The target is a putative pterin-4-alpha-carbinolamine dehydratase from Pseudomonadaceae.

Target sequence: MSDAQPSQVQAAAAEESRVSDEELTTLLEQIPDWNIRVRNGVKQLEKVYGFKDFKQALNFVNAVGGMAEKANHHPALLLEWGQVTVTWWSHEIKGLHPRDFQLASRTDELSK

Starting antibody Fv, numbered sequentially along each chain: VH: QVQLLESGAELARPGASVKLSCKASGYGAINYDIQWVRQRPGQGLEWIGAILPVVKHARYSQKFKGKATLTADTSSSTASMQLSSLASEDSAVYYCAREHRNILYWGQGTSVTVSS VL: DIQMTQSPSSLSASLGGKVTITCKANQDVKNLVAWYQHKPGKGPRLLIYYSNRLESGISSRFSGSGSGRDYSFSISNLEPEDAATYYCLQGNKLPWTFGGGTKLEIK

Computed backbone of the complex, before any changes:
């Protein structure tokens, strides 16, 4: 292992770790109500959850946050009155990893 | 800000295929699903499917699997739906719509008439 | 699939009046309900989203409410151009599903 070009090694590892476009089809079928969004060239999984009021939305945010902390992998959470937007991606690879799909599915379970 | 330009009316014979196009113009158009819905004469609205152009991922209602095929070309910002093995019950107005955060914004529709 | 039961299927009302249309889902759709106006020869037009949010540029004569499985849509101060068919749409779970529609006539 060479220390001379760690950023090139990290970039190659990140590309290999991202789900491919072929893999996206299979993985998205497991979470059919989630969408892909692209922000600044980074693919992200995103879903809007609706709630009766702000208290229920806040409770959901806290539940997702707790799960994320235990998994040591964190989403973006936008809390609004009656809505929560959850966005999963892997910052270190600037894209999507299979774990993002698993956590999206677990997020759906928390909404039930 | 996204505007949808749909292809023109189609007249087809039973058993034929047609391809409808939907060009999305405006900033950010390829980052959201294009969805397809039909309305048969005197009937309500039926969801057909959706495609995410940036990754070309398509999803279909069970009723339209094998009937509809969705594709997208991101360089032209165009989504297409091919309808195969046309029958008289496929005569309808077909809409494309841009999805944004679980909300649909619709085109004007394309009429398909299948005459026997 | 989520079923959206829309009532009534048709409705006649007088200018200046008020009408209310309902949609009932067979499961909780989490306030992800939109209401559309549909006129012949045009695409459906978004009026209300997320149950009660008015779309930009749409008259405040249109309103929506509801949560869980029960949703309502109202038009006040009816005008001749309100004659149309109205649809609810749930966007919570694929396949997204529509109510059967309500044809509104203005007398």
């Amino acid at each position: 292992m060479s220390d001379a070009q760690p950023s090139q090694v990290q970039a190659a590892a990140a590309e290999e770790s991202r789900v491919s476009d072929e893999e996206l089809t299979t993985l998205l079928e497991q979470i059919p109500d989630w969408n892909i969004r692209v922000r600044n060239g980074v693919k992200q999984l995103e879903k809007v959850y609706g709630f009766k009021d702000f208290k229920q939305a806040l409770n959901f945010v806290n539940a997702v946050g707790g799960m994320a902390e235990k998994a040591n992998h964190h989403p973006a959470l936008l809390l609004e009155w009656g809505q929560v937007t959850v966005t999963w991606w892997s910052h270190e690879i600037k894209g999507l990893h299979p774990r993002d799909f698993q956590l999206a599915s677990r997020t759906d379970e928390l909404s039930k | 800000q996204v505007q949808l330009l749909e292809s023109g009316a189609e007249l087809a014979r039973p058993g034929a295929s047609v391809k409808l196009s939907c060009k999305a113009s405006g900033y950010g158009a390829i980052n959201y699903d294009i969805q397809w819905v039909r309305q048969r004469p005197g009937q309500g609205l039926e969801w057909i499917g959706a495609i995410l152009p940036v990754v070309k991922h398509a999803r279909y209602s069970q009723k339209f699997k094998g009937k509809a095929t969705l594709t997208a070309d991101t360089s032209s910002s165009t989504a297409s739906m091919q309808l195969s093995s046309l029958a008289s019950e496929d005569s309808a107005v077909y809409y494309c719509a841009r999805e944004h955060r679980n909300i649909l914004y619709w085109g004007q529709g394309t009429s398909v008439t299948v005459s026997s | 699939d989520i079923q959206m039961t829309q009532s009534p299927s048709s409705l006649s009302a007088s200018l200046g009046g008020k009408v209310t249309i309902t949609c009932k889902a067979n499961q909780d759709v989490k306030n992800l309900v939109a209401w559309y106006q549909h006129k012949p020869g045009k695409g459906p037009r978004l009026l209300i989203y997320y149950s009660n949010r008015l779309e930009s540029g749409i008259s405040s004569r249109f309103s929506g409410s509801g949560s869980g499985r029960d949703y309502s849509f109202s038009i006040s101060n009816l005008e001749p151009e309100d004659a149309a068919t109205y649809y609810c749409l749930q966007g919570n779970k694929l396949p997204w599903t529509f109510g059967g529609g309500t044809k509104l006539e203005i007398k």

All structures and effects described here are computed with a structural model, and none has been verified by measurement.

Following VH Tyr32Phe, the complex with the target is predicted to be about equally stable. In CDR-H1, the tyrosine rests against target Arg37, whereas phenylalanine, the same ring without its hydroxyl, keeps no steady contact. Elsewhere, VH Arg101 now packs against target Thr85. The tyrosine's contact appears dispensable, but the starting sequence remains the working design.

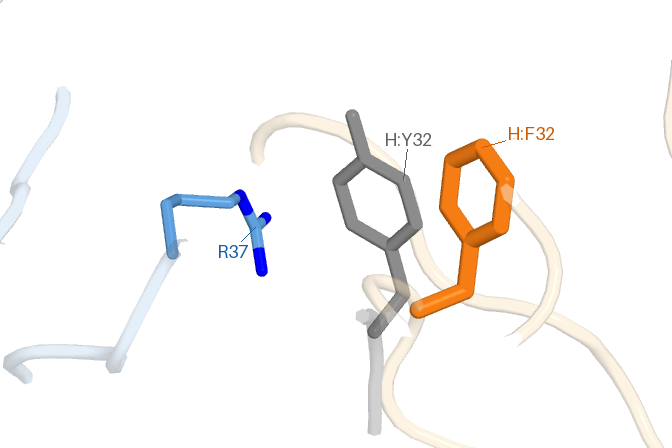
VH Tyr32Phe beside target Arg37, with the old side chain in gray, the new one in orange and the target in blue. These views use one predicted model apiece and draw its polar contacts as dashes; the text counts only contacts that most of the models share.

Per the model, binding after VL Lys30His moves neither up nor down to any real degree. Both residues lie against target Gly50 from CDR-L1. This contact seems to need neither lysine's length nor its full positive charge, and the working design stays as it is.

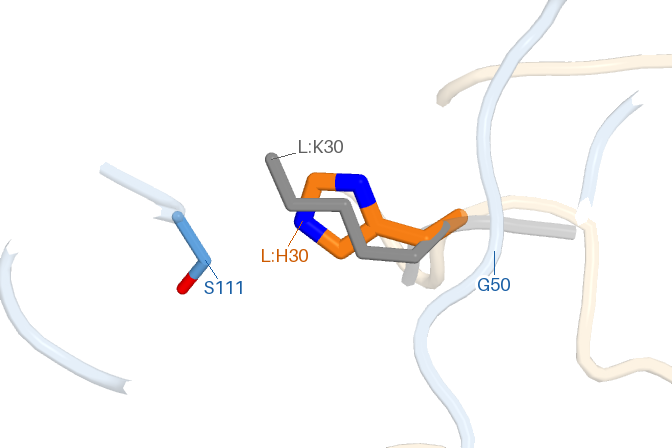
VL Lys30His with target Gly50 and Ser111.

The VH Arg59Trp variant's predicted binding falls far below that of the working design. From CDR-H2, arginine hydrogen-bonds to the backbone of target Pro32 and Trp34. With tryptophan, the model cannot place the antibody reliably. A rigid, bulky ring probably cannot reach this loop's backbone as a flexible arginine does, so Arg59 stays.

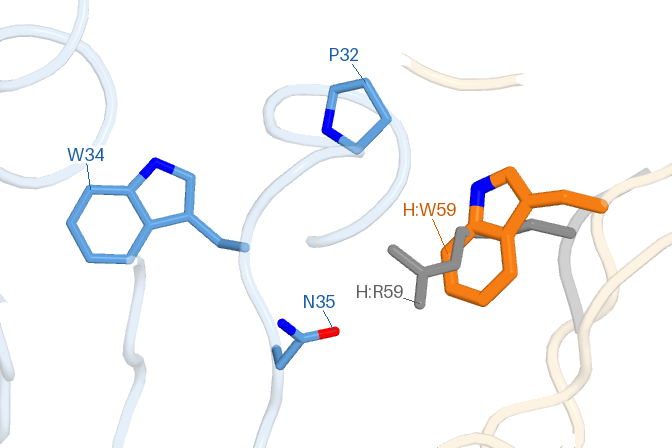
VH Arg59Trp with target Pro32, Trp34 and Asn35.

Following VH Gly28Asp, the modelled complex is more stable. Neither residue makes steady contact with the target from this CDR-H1 position, although VH His57 gains packing against target Glu29, and VL Leu32 against target Gly50. Aspartate might restrict the loop's flexibility or contribute a useful charge, but the contacts do not establish a cause. This candidate becomes the working design.

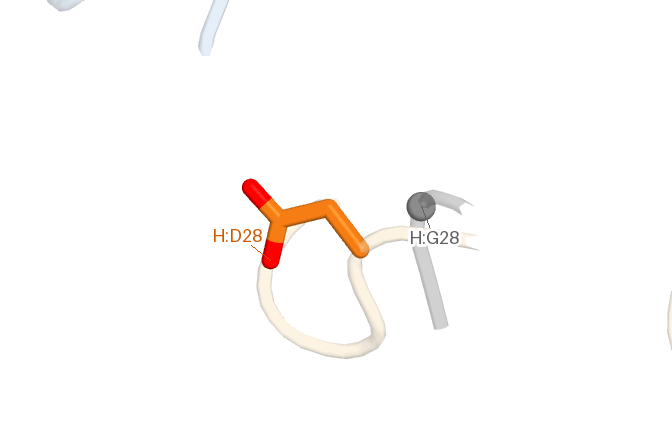
VH Gly28Asp, with no target residue near enough to be drawn.

Per the model, binding moves upward after VH Tyr32Phe and VL Asn31Gln together. VH position 32 gives up a faint contact with target Arg37. In CDR-L1, the longer glutamine keeps asparagine's hydrogen bond to the backbone of target Phe51 and also packs against Phe51 and Lys52. VH Val55 settles against target Lys43 as well. Since Tyr32Phe made little difference earlier, glutamine's reach is the likelier source of the gain, though it is not tested alone. Both substitutions enter the working design.

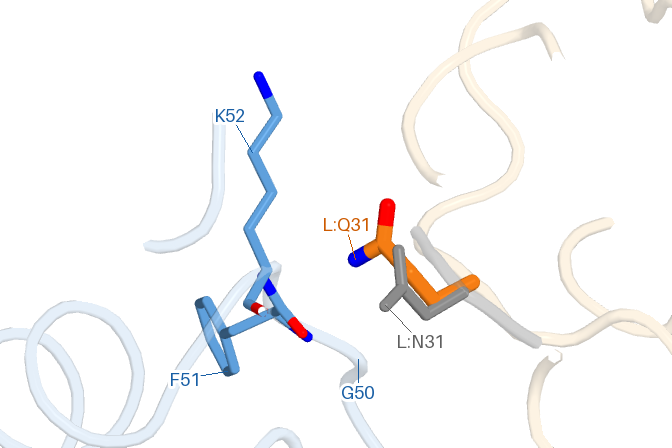
VL Asn31Gln with target Gly50, Phe51 and Lys52.

The variant combining VH Asp28Gly and VH His57Phe is predicted to underperform the working design by a wide margin. Position 28 still has no steady partner. In CDR-H2, histidine lies against the target helix at Thr25, Leu28 and Glu29, while phenylalanine keeps only Thr25 and Leu28. The antibody shifts, and VL Gln31 stops packing against target Phe51. A polar ring may suit the glutamate better, but this pairing cannot separate the two effects. Neither substitution is kept.

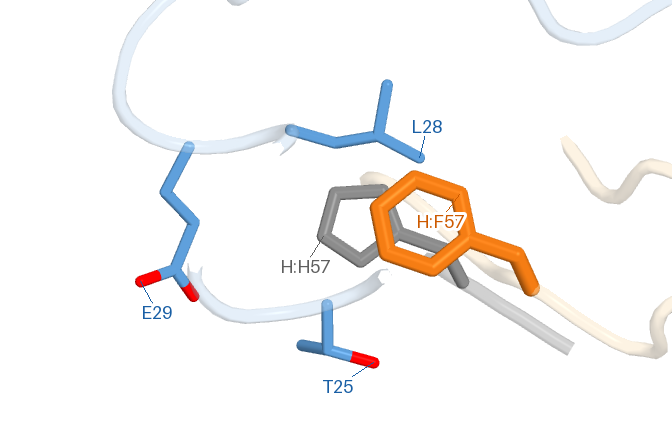
VH His57Phe with target Thr25, Leu28 and Glu29.

Following VH Asp28Asn and VH Glu99Gln, the complex is predicted to be much less stable. Each replaces a negative charge with a neutral amide. Asn28 has no steady contact, while Gln99 in CDR-H3 hydrogen-bonds to target Asn35, which the glutamate only grazes. VH Leu52 gains packing on target Ile36, and VH Arg101 forms a salt bridge with target Glu46 but also approaches the like-charged target Arg37. VH Arg59 loses its packing on target Pro32, and VL Gln31 its packing on target Phe51 and Lys52. These losses and the possible repulsion may outweigh the new bonds, and the pair is dropped.

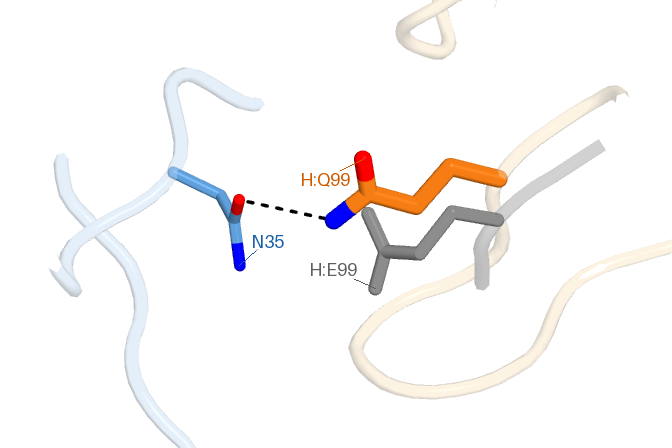
VH Glu99Gln with target Asn35.

Per the model, binding after VH Asp28Gly alone moves sharply downward. Although neither residue holds the target directly, the antibody shifts. VH Arg59 loses its packing on target Pro32 and its bond to the backbone of target Trp34, and VL Arg53 loses its bond to target Gln83. Asp28 thus seems to support the binding arrangement indirectly, and it stays. Its removal could also account for the earlier drop with His57Phe, which shows why a single substitution is useful for interpreting a pair.

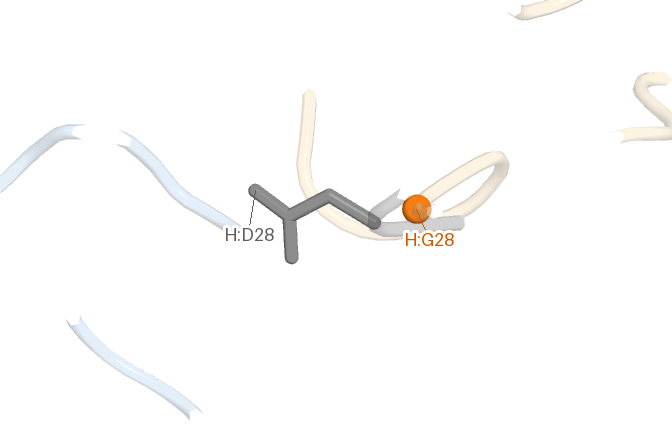
VH Asp28Gly, with the old binder laid onto the new pose and no target residue near enough to be drawn.

The VH Asp33Thr variant's predicted binding roughly parallels that of the working design. In CDR-H1, aspartate only brushes target Asn35, whereas threonine hydrogen-bonds to it. A new bond need not bring a net gain, perhaps because polar groups must give up bonds to water to form it. The working design is unchanged.

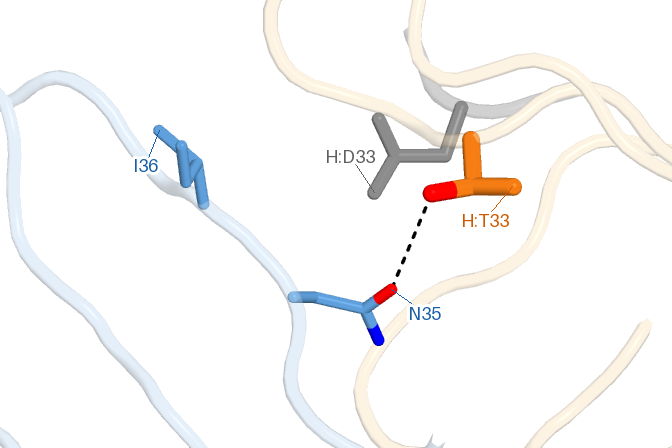
VH Asp33Thr with target Asn35 and Ile36.

Following VH Arg101Tyr and VL Arg53Thr, the predicted complex is far less stable. In the working design, Arg101 of CDR-H3 packs against target Val48, and Arg53 of CDR-L2 hydrogen-bonds to target Gln83 and the backbone of target Trp81. The candidate yields no trustworthy binding arrangement. Threonine is probably too short to make those bonds, and tyrosine lacks the charge to pair with nearby target Glu80. Either change could be responsible, and both arginines stay.

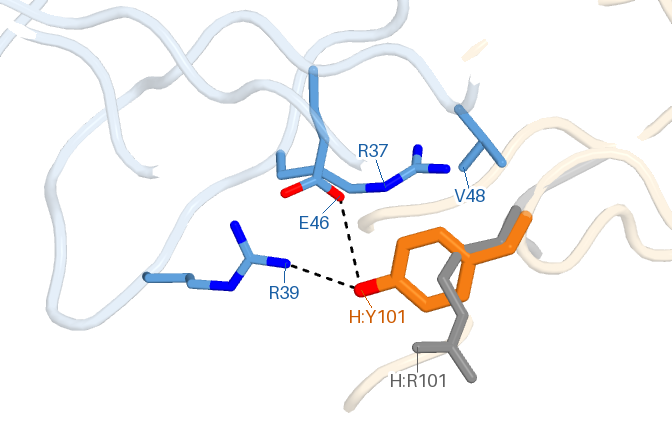
VH Arg101Tyr with target Arg37, Arg39, Glu46 and Val48.

Per the model, binding after VH Asn102Leu and VL Lys93Gly moves steeply downward. Leucine in CDR-H3 turns a marginal contact with target Val48 into packing, while CDR-L3 position 93 only skims target Asp33 either way. VH Leu52, VH Arg59 and VL Tyr50 gain contacts with target Ile36, Asn35 and Val48, respectively. However, VH Arg59 no longer packs on target Pro32, nor VL Gln31 on target Phe51. Glycine may loosen its loop, but the contacts do not clearly explain so large a drop. The candidate is set aside.

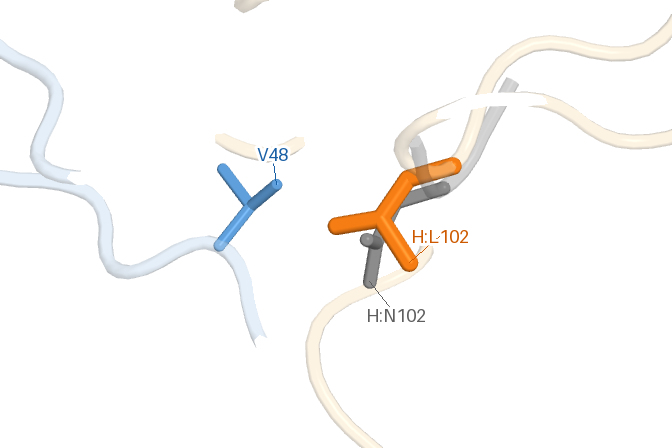
VH Asn102Leu with target Val48.

The variant carrying VL Tyr50Gln and VL Lys93Tyr is expected to bind far more weakly than the working design. In CDR-L2, tyrosine's packing against target Gln83 gives way to a hydrogen bond from glutamine, while VL Arg53 loses its own bond to Gln83. Position 93 again has only a glancing contact with target Asp33. The cost may come from losing the ring's packing or the lysine's charge near that aspartate. Neither substitution is carried forward.

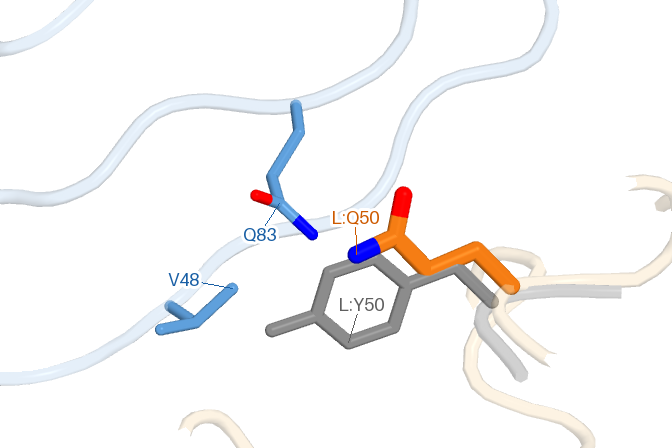
VL Tyr50Gln with target Val48 and Gln83.

Following VH Asp28Asn and VH Leu52Phe, the modelled complex is much less stable. Position 28 remains without a steady partner. Leucine in CDR-H2 packs against target Asn35, but phenylalanine makes no lasting contact. The antibody shifts, costing VL Gln31 its packing on target Phe51 and Lys52, and VL Arg53 its bond to the backbone of target Trp81. The ring may fit poorly, though every candidate that replaces Asp28 also fares badly. The working design keeps both residues.

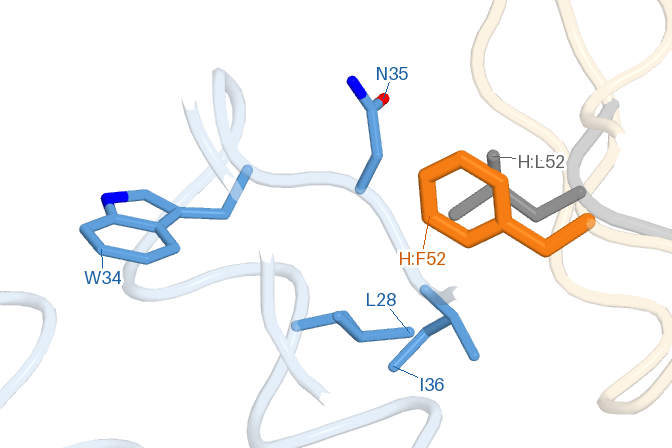
VH Leu52Phe with target Leu28, Trp34, Asn35 and Ile36.

Per the model, binding after VH Asp33Gln and VL Leu32Phe moves upward. Glutamine hydrogen-bonds to target Asn35, which aspartate hardly reaches. In CDR-L1, leucine only grazes target Val48 and Gly50, whereas phenylalanine lies along Val48, Tyr49 and Gly50. Glycine has no side chain, so a flat ring can sit close to the strand there. The gain comes despite the loss of hydrogen bonds from VL Gln31 to the target Phe51 backbone and from VL Arg53 to target Gln83. Because Thr33 also bonded to Asn35 without benefit, the ring is the more plausible contributor, though neither substitution is isolated. Both join the working design.

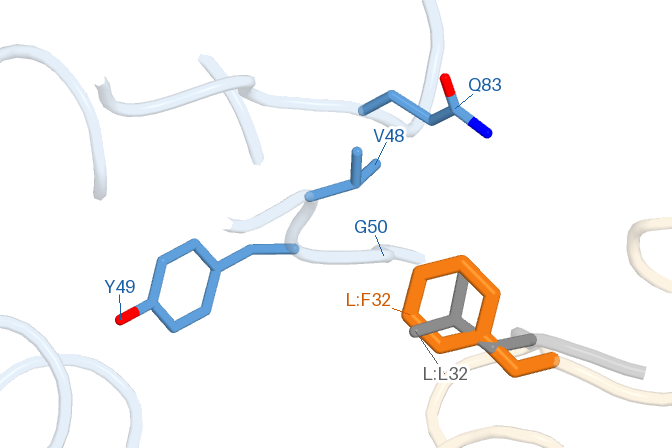
VL Leu32Phe with target Val48, Tyr49, Gly50 and Gln83.

The VH Glu99Ser variant's predicted binding underperforms the working design. Glutamate by now hydrogen-bonds to target Asn35, while the shorter serine has no steady contact, and VH Gln33 loses its bond to Asn35 too. A new salt bridge from VH Asp28 to target Arg37 and a hydrogen bond from VH His57 to target Glu29 apparently do not compensate. Glu99 stays.

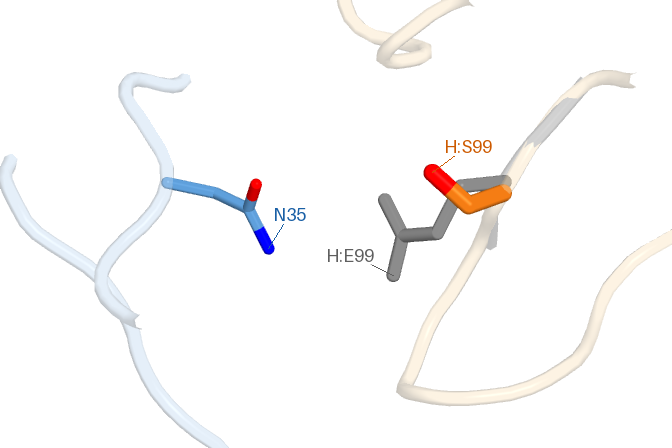
VH Glu99Ser with target Asn35.

The best design overall carries VH Gly28Asp, Tyr32Phe and Asp33Gln, with VL Asn31Gln and Leu32Phe. It is predicted to bind far better than the starting antibody, with a confidently modelled interface.

Final sequence: VH: QVQLLESGAELARPGASVKLSCKASGYDAINFQIQWVRQRPGQGLEWIGAILPVVKHARYSQKFKGKATLTADTSSSTASMQLSSLASEDSAVYYCAREHRNILYWGQGTSVTVSS VL: DIQMTQSPSSLSASLGGKVTITCKANQDVKQFVAWYQHKPGKGPRLLIYYSNRLESGISSRFSGSGSGRDYSFSISNLEPEDAATYYCLQGNKLPWTFGGGTKLEIK

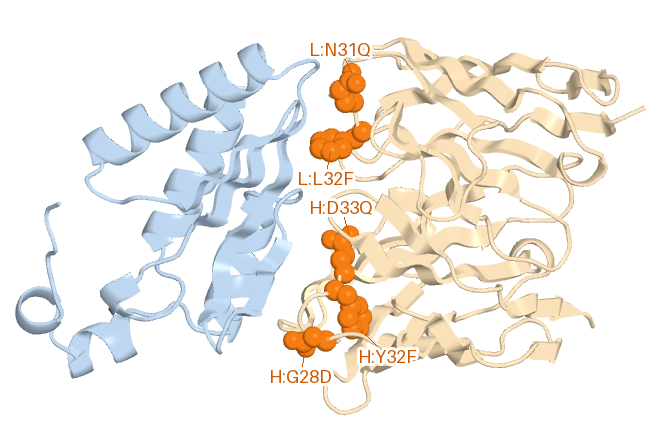
The whole final complex, with the target in pale blue, the binder in pale orange and side chains that differ from the start as orange spheres.

For this target, the predictions favor an aromatic ring at VL 32 against the target's Val48 to Gly50 strand, and a long amide at VL 31 reaching target Phe51 and Lys52. Around target Asn35, they favor long polar side chains at VH 33 and 99, with leucine at VH 52. Arginines serve at VH 59 for the target Pro32 backbone, at VL 53 for the target Trp81 backbone, and at VH 101 for target Val48, Glu80, Gln83 and Thr85. VH Ile30, Asn31, Val54, Val55 and His57 cover the target's Ile36 to Val38 stretch and nearby helix, while VL Tyr50 rests on target Gln83. Aspartate is favored at VH 28 despite having no steady contact, whereas VH 32 and VL 30 tolerate the changes tried.

The predictions argue against removing VH Asp28, placing tryptophan at VH 59 or shortening VH Glu99 to serine. On the weaker evidence of paired substitutions, they also discourage replacing VH Leu52, VH Arg101, VL Tyr50, VL Arg53 or VL Lys93. Throughout, an added hydrogen bond is no assurance of better predicted binding, so each substitution is best judged across the whole interface.